Q: The target is a DUF4283 domain-containing protein from Buddleja alternifolia: MRVLKSNPDFDPKDESPILPIWIKVLGLKPYWFHRQFLFHVASLIGKPLKLDEATTEIANPVMARICVEINILERLQQEIPVQVGDKICTLKIQYEGIS

The starting antibody Fv is: VH: QVQLVQSGAEVKKPGASVKVSCKASGYTFTDAGISWVRQAPGQGLEWMGVIYDEDDTSYAQKLQGRVTMTTDTSTSTAYMELRSLRSDDTAVYYCARLLPTLMDVWGQGTTVTVSS VL: DIQMTQSPSSLSASVGDRVTITCRASEDIIKFLSWYQQKPGKAPKLLIYAASILQTGVPSRFSGSGSGTDFTLTISSLQPEDFATYYCQQLYSKSTFGQGTKLEIK

Structure prediction before any mutation:
């Protein structure tokens, strides 16, 4: 089986499909820019490795960039619903290098 | 260092109200919510509600109508008011810093005793 | 409301034992599950969040697993300081706690 066109460096016969991928998490509220929350979101997708410190240093950002170890052969989450009290906030996930 | 420091113990009669304060330090107060949890003597933890700001509150169903949670951002302080107190409201009341999916730092607790 | 049922309600164990505590949600909560340790007279202490992520400063003998409705806290080799009450908490919708598991020395 061949990997999708957006994963050009993958060879499934001899290599693990688990790769470090940068993701962008969109739709964040300002008070969600803590490492613990961001890693919690990333852990729903894969194994979180590190944050892009440039993104997290910008005041009131609505996007975070996180490096996550992901199995690229599985279907990738595009949205994550987060319930905050009585509200549902849907976060959108963009995978860099995958389309 | 993140800290939450609560107001002191209170003794109240049935029918009264109590307002517990929770002063935050060591972080930007508006970057996180505050959740309130109580624990009756010898019992488990009971979630009471959460406040992110005045427009984003949620209360436990059984407390709806008796509880109000507020904040004062100028003093980095959260408040929980419980009205129409009953003897079964006797508990230790905790505040905790709420990141949307976890509660990482807890106050020391405030004992509220409701007795006639 | 989402009910959280812990099992067992109490447990006796010896230092060095492997201990497993389970928590079941009445609805799918994905991984919005935290575990807490509480000692008498003290506030609860966060151990694990997002079902499996260890809080900073918590010993690696604690681990968590599960998703959906079934969750597990494991202590791989009990230490004297681990005798406490343990709570799970869902943070998916109007948070609720499990009833607690009291872990006692045998």
């Amino acid at each position: 089986m061949r990997v999708l066109k957006s994963n050009p460096d993958f060879d499934p016969k001899d290599e693990s499909p688990i790769l470090p991928i940068w993701i962008k998490v969109l739709g964040l509220k300002p008070y969600w820019f803590h490492r613990q929350f961001l890693f919690h979101v990333a852990s729903l997708i894969g194994k979180p490795l590190k944050l892009d410190e440039a993104t997290t240093e910008i005041a009131n950002p609505v996007m975070a960039r996180i490096c996550v170890e992901i199995n690229i052969l599985e279907r990738l989450q595009q949205e994550i619903p987060v319930q905050v009290g009585d509200k549902i906030c849907t976060l959108k996930i963009q995978y860099e290098g995958i389309s | 260092q993140v800290q939450l420091v609560q107001s002191g113990a209170e003794v109240k009669k049935p029918g009264a109200s109590v307002k517990v304060s929770c002063k935050a330090s060591g972080y930007t107060f508006t970057d996180a919510g505050i959740s309130w949890v109580r624990q009756a003597p010898g019992q488990g933890l009971e979630w009471m509600g959460v406040i992110y700001d005045e427009d984003d509150t949620s209360y436990a169903q059984k407390l709806q109508g008796r509880v109000t949670m507020t904040t004062d951002t100028s003093t980095s302080t959260a408040y929980m008011e419980l009205r129409s107190l009953r003897s079964d409201d006797t508990a230790v009341y905790y505040c905790a810093r709420l990141l949307p999916t976890l509660m990482d730092v807890w106050g020391q607790g405030t004992t509220v005793t409701v007795s006639s | 409301d989402i009910q959280m049922t812990q099992s067992p309600s109490s447990l006796s164990a010896s230092v060095g034992d492997r201990v497993t505590i389970t928590c079941r949600a009445s609805e799918d909560i994905i991984k919005f599950l935290s575990w807490y340790q509480q000692k008498p007279g003290k506030a609860p202490k966060l151990l694990i969040y997002a079902a499996s992520i260890l809080q900073t400063g918590v010993p690696s003998r604690f681990s968590g697993s599960g998703s959906g409705t079934d969750f597990t806290l494991t202590i791989s080799s009990l230490q004297p300081e681990d005798f406490a009450t343990y709570y799970c908490q869902q943070l998916y919708s109007k948070s609720t706690f499990g009833q607690g598991t009291k872990l006692e020395i045998k």

A: Every structure and outcome here is computed, and none rests on a binding measurement.

Q: Numbering each chain sequentially, with H: for heavy, L: for light and no prefix for the target, what does H:D31→Y + H:L99→A + L:Y49→L do?

A: It underperforms the starting design in silico. Originally, H:D31 makes a backbone hydrogen bond to H34, H:L99 lies against H34 and Q36, and framework residue L:Y49 covers Q36 and H40. The variant cannot be placed reliably, perhaps because two side chains around Q36 shrink together. The starting design remains the template.

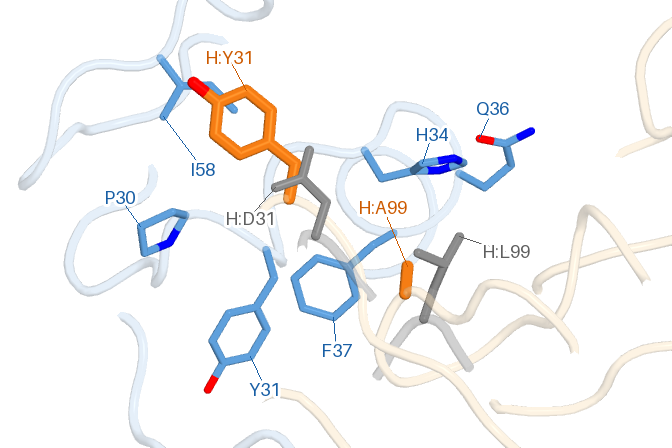
H:D31→Y + H:L99→A near target Y31, H34 and Q36, with old side chains gray, new ones orange and target residues blue. Dashes in these pictures mark polar contacts in a single prediction; the text follows the consensus of the predictions, so the two can differ.

Q: What about H:P100→F + L:F32→L?

A: The pair is predicted to be deleterious. In the template, H:P100 in CDR-H3 meets the aromatic W32 and F37, while L:F32 in CDR-L1 rests on L44. No dependable arrangement emerges for the variant; losing either proline's rigidity or the light-chain ring could be responsible.

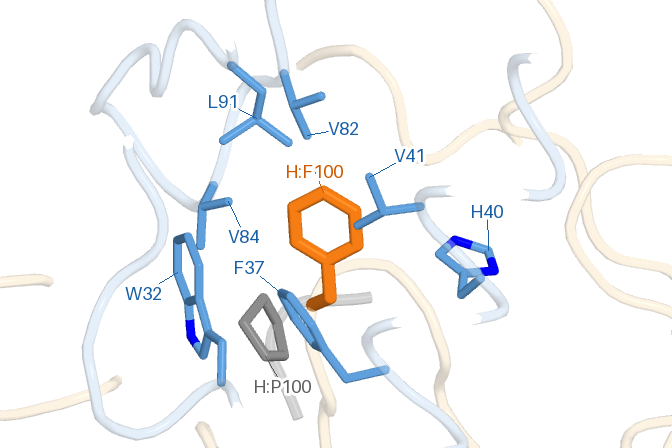
H:P100→F with target W32, F37 and V82.

Q: And H:Y52→T + L:Y49→N?

A: By the model, this variant is less likely to bind. H:Y52 in CDR-H2 normally contacts target Y31 and V84, and L:Y49 contacts Q36 and H40. Small polar replacements probably cover less surface, though their contacts are uncertain.

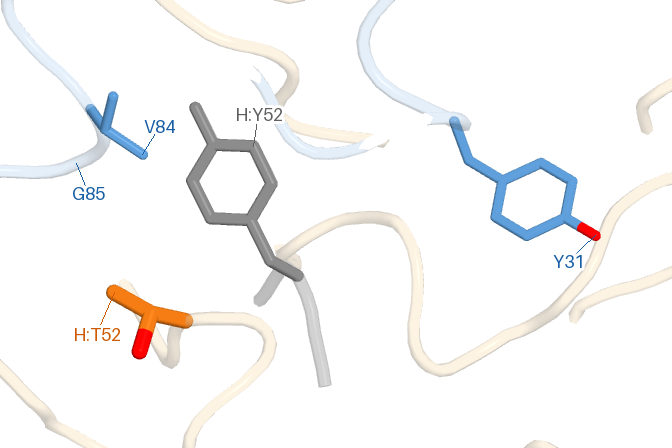
H:Y52→T beside target Y31, V84 and G85.

Q: How does H:V50→S + L:K31→R + L:Y92→T fare?

A: It is predicted to be harmful. In the template, L:K31 leans on L44, while H:V50 only grazes G85 and L:Y92, in CDR-L3, grazes Q83. With no trustworthy placement afterward, the contacts do not reveal the cause.

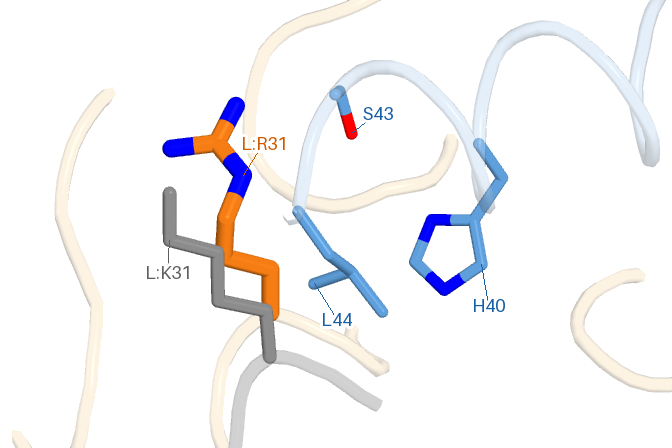
L:K31→R near target H40, S43 and L44.

Q: What happens with H:L99→F alone?

A: It outperforms the template in silico and replaces it. This CDR-H3 position trades H34 for H40 and keeps Q36, so an aromatic ring may suit that helical surface. Other contacts rearrange: L:K31 leaves L44 for a salt bridge with E74, L:Y49 gains S43, L:I53 gains K47, and H:T101 stops packing against H40. The benefit may partly reflect this wider shift.

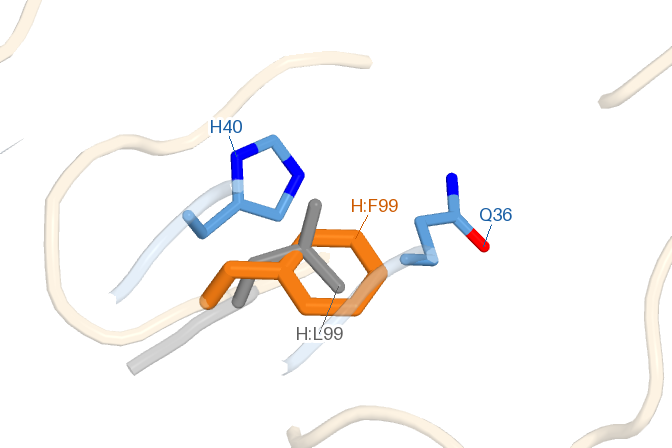
H:L99→F with target Q36 and H40, the old binder laid onto the new pose.

Q: What of H:Y52→W + H:D55→E + L:A50→V?

A: Binding is much less likely, by the model. The template has H:Y52 against V84, L:A50 against S43 and H:D55 just reaching K87. All three side chains grow, so crowding is plausible, but the new complex is too uncertain to confirm it.

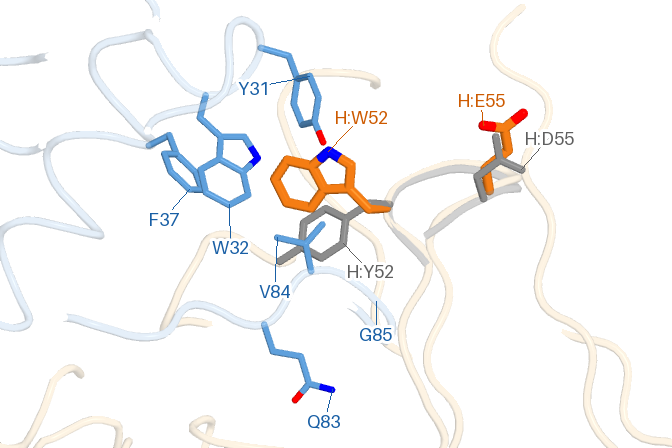
H:Y52→W + H:D55→E overlaid on the template's pose, near target Y31, V84 and G85.

Q: And H:T101→E + H:L102→E + L:D28→E?

A: These changes are predicted to be strongly deleterious. Beforehand, H:T101 sits on L44, H:L102 sits on H40, and L:D28 skims R75. The variant finds no convincing fit, possibly because burying two carboxylates against the helix costs too much hydration.

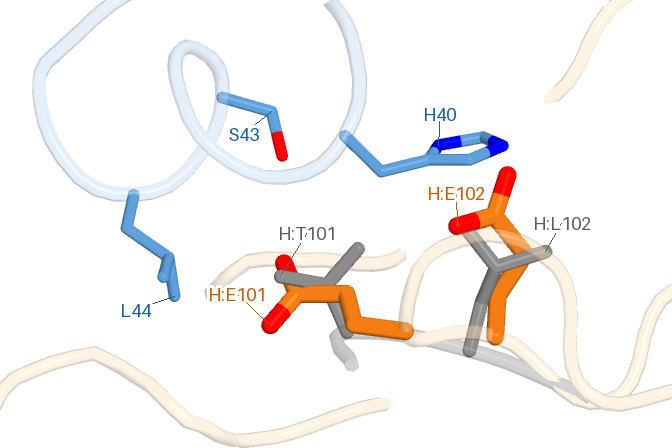
H:T101→E + H:L102→E overlaid on the template's pose, near target H40, S43 and L44.

Q: How about H:L102→Y + L:F32→L?

A: It underperforms by a wide margin in silico. H:L102 contacts H40 in the template, and L:F32 spans L44 and I80; where their replacements sit is unclear. Both variants carrying L:F32→L lose ground, suggesting that the ring matters, although neither isolates it.

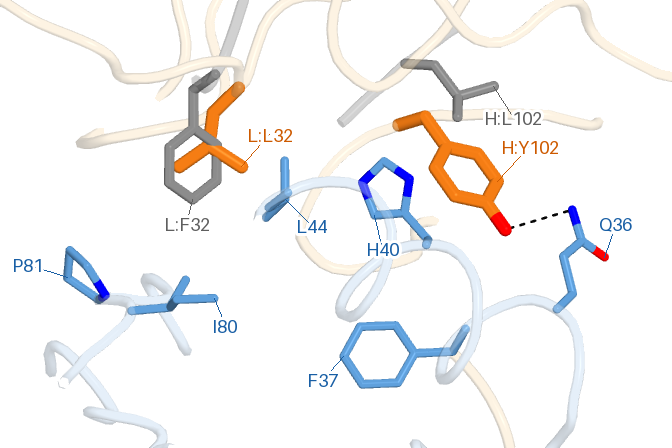
L:F32→L + H:L102→Y with target H40, L44 and I80.

Q: What does H:F99→I + L:Y49→F + L:I53→F give?

A: A variant far less likely to bind, by the model. It removes the ring lying on Q36 and H40, strips the hydroxyl from L:Y49 beside S43, and enlarges the CDR-L2 residue touching K47. Its own contacts are unresolved. The earlier gain from H:F99 makes that ring's loss a reasonable suspect.

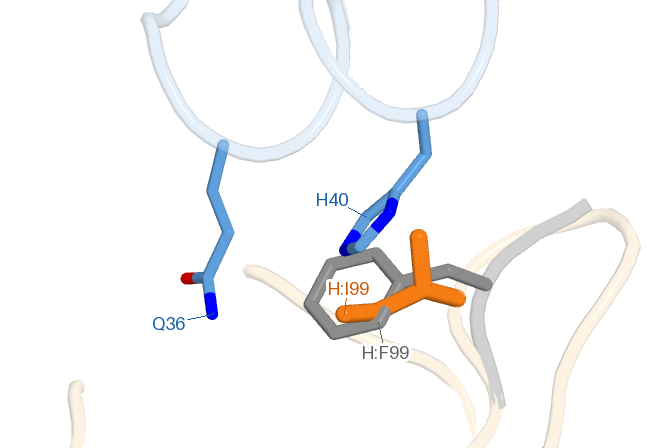
H:F99→I overlaid on the template's pose, with target Q36 and H40.

Q: And H:T101→I + L:Y92→L?

A: The pair is predicted to be beneficial and joins the template. H:I101 keeps threonine's contact with L44 and adds H40, whereas L:L92 only brushes P81, where tyrosine packed, and Q83. L:D28 gains a salt bridge to R75, and L:K31 returns from E74 to L44. Packing is lost between H:D56 and V84 and between L:Y49 and S43. A more hydrophobic side chain against the helix may explain the gain, but the changes are not separated.

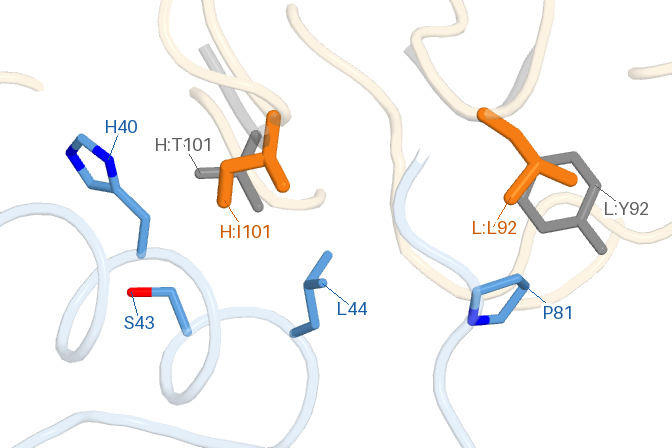
H:T101→I + L:Y92→L with target H40, L44 and P81.

Q: What about H:S58→G + L:I53→S + L:L92→Y?

A: This is more likely to bind, by the model, and becomes the template. L:S53 hydrogen-bonds to S43, which isoleucine only skimmed, and the restored L:Y92 rests on P81 again. In CDR-H2, H:G58 gives up serine's packing on G85 and hydrogen bond to D86, while L:K94 gains a salt bridge to D86. Glycine may make room for that pairing, though any of the three changes could contribute.

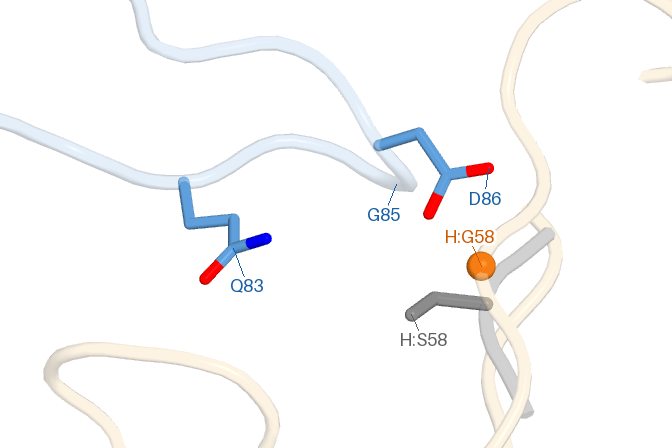
H:S58→G beside target Q83, G85 and D86.

Q: How does L:I30→F compare?

A: It is predicted to be neutral, so the template stands. This CDR-L1 position keeps Q77 and now reaches L44, and H:D31 picks up H34. The added contacts bring no evident advantage.

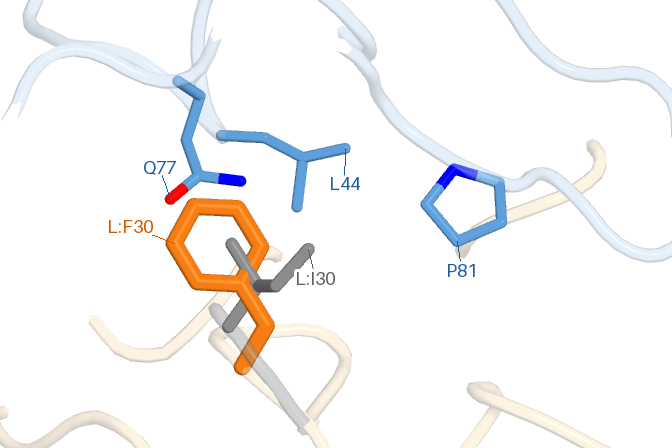
L:I30→F with target L44, Q77 and P81.

Q: And H:Y52→D + H:I101→L?

A: The variant underperforms in silico. H:L101 retains H40 and L44 and adds F37, V41 and V82; H:D52 still meets V84, and H:D53 gains target Y31. Contacts alone do not explain the decline. Placing a charge against hydrophobic V84 may outweigh the extra packing, but leucine cannot be cleared.

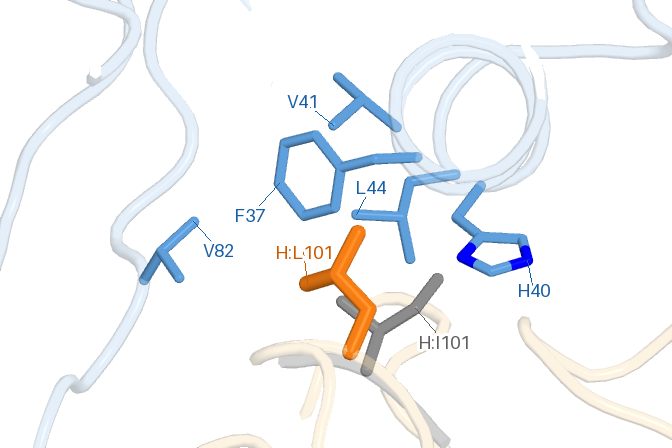
H:I101→L among target F37, H40, V41, L44 and V82.

Q: What comes of H:Y52→F + L:A50→E?

A: It is predicted to be very harmful. The residue on V84 loses only a hydroxyl, while the small alanine against S43 becomes long and charged. The latter looks more disruptive, but there is no reliable complex to settle the matter.

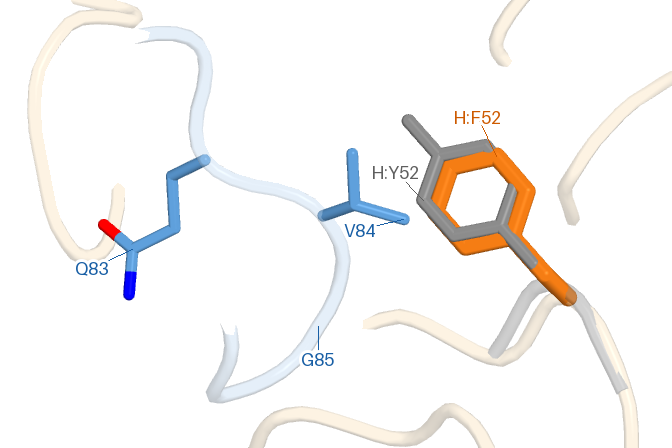
H:Y52→F overlaid on the template's pose, near target Q83, V84 and G85.

Q: What about H:R97→H?

A: It performs about as well as the template in silico and is not kept. Neither side chain, at the base of CDR-H3, touches the target consistently, which may explain the indifference.

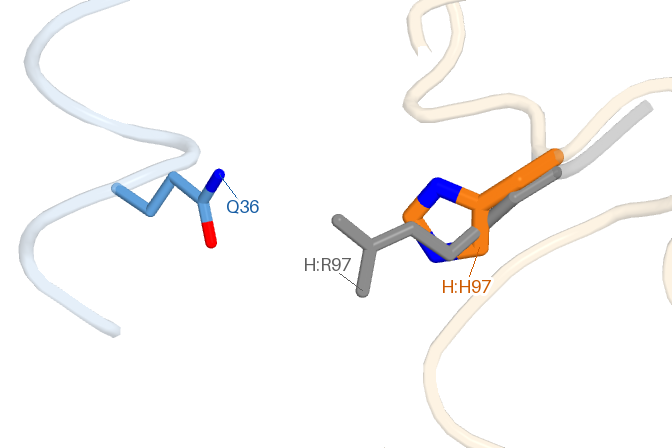
H:R97→H with target Q36.

Q: And H:D55→G?

A: The change is predicted to be harmless but is not carried forward. Aspartate and glycine alike make only glancing contact with K87, so this CDR-H2 side chain probably contributes little.

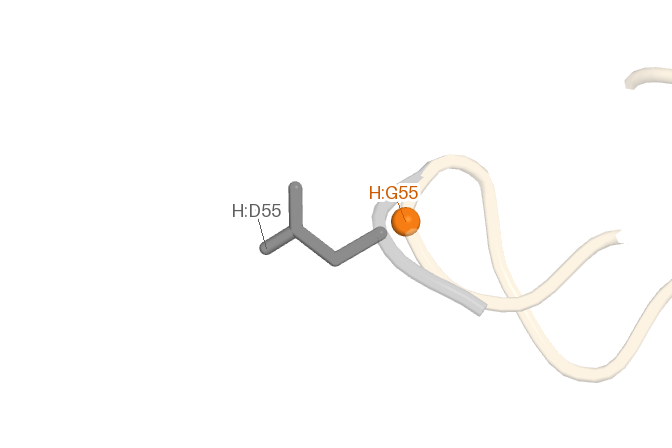
H:D55→G, with no target residue near enough to draw.

Q: Which design comes out best overall?

A: The one carrying H:S58→G + H:L99→F + H:T101→I + L:I53→S. It far outperforms the start in silico, with a confidently predicted interface.

Its sequence is: VH: QVQLVQSGAEVKKPGASVKVSCKASGYTFTDAGISWVRQAPGQGLEWMGVIYDEDDTGYAQKLQGRVTMTTDTSTSTAYMELRSLRSDDTAVYYCARLFPILMDVWGQGTTVTVSS VL: DIQMTQSPSSLSASVGDRVTITCRASEDIIKFLSWYQQKPGKAPKLLIYAASSLQTGVPSRFSGSGSGTDFTLTISSLQPEDFATYYCQQLYSKSTFGQGTKLEIK

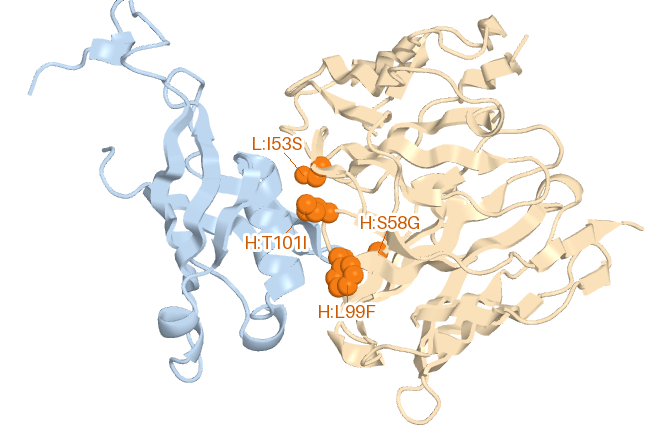
The whole final complex, with the target pale blue, the binder pale orange and side chains that differ from the start as orange spheres.

Q: What does this target want from a binder?

A: The predictions favor aromatic and hydrophobic cover for the helical surface from Q36 to L44. H:F99, the only improvement isolated as a single change, lies on Q36 and H40. H:P100 meets F37 and V82, H:I101 spans H40 and L44, H:L102 and L:Y49 adjoin H40, and L:F32 links L44 with I80. Beside S43, they favor small residues: L:A50 and the hydrogen-bonding L:S53.

Along the strands and their connecting loop, the favored design puts tyrosines H:Y52 and L:Y92 on V84 and P81, and pairs opposite charges, H:D56 with K87 and L:K94 with D86. Backbone hydrogen bonds join H:T57 to D86 and L:K94 to Q83.

The predictions disfavor variants that put acids at H:52, H:101, H:102 or L:50, enlarge L:A50, or remove the rings at H:52, H:99, L:32 or L:49, though all those warnings come from combined changes. H:55, H:97 and L:30 tolerate the replacements tried, and extra contacts alone do not ensure better predicted binding.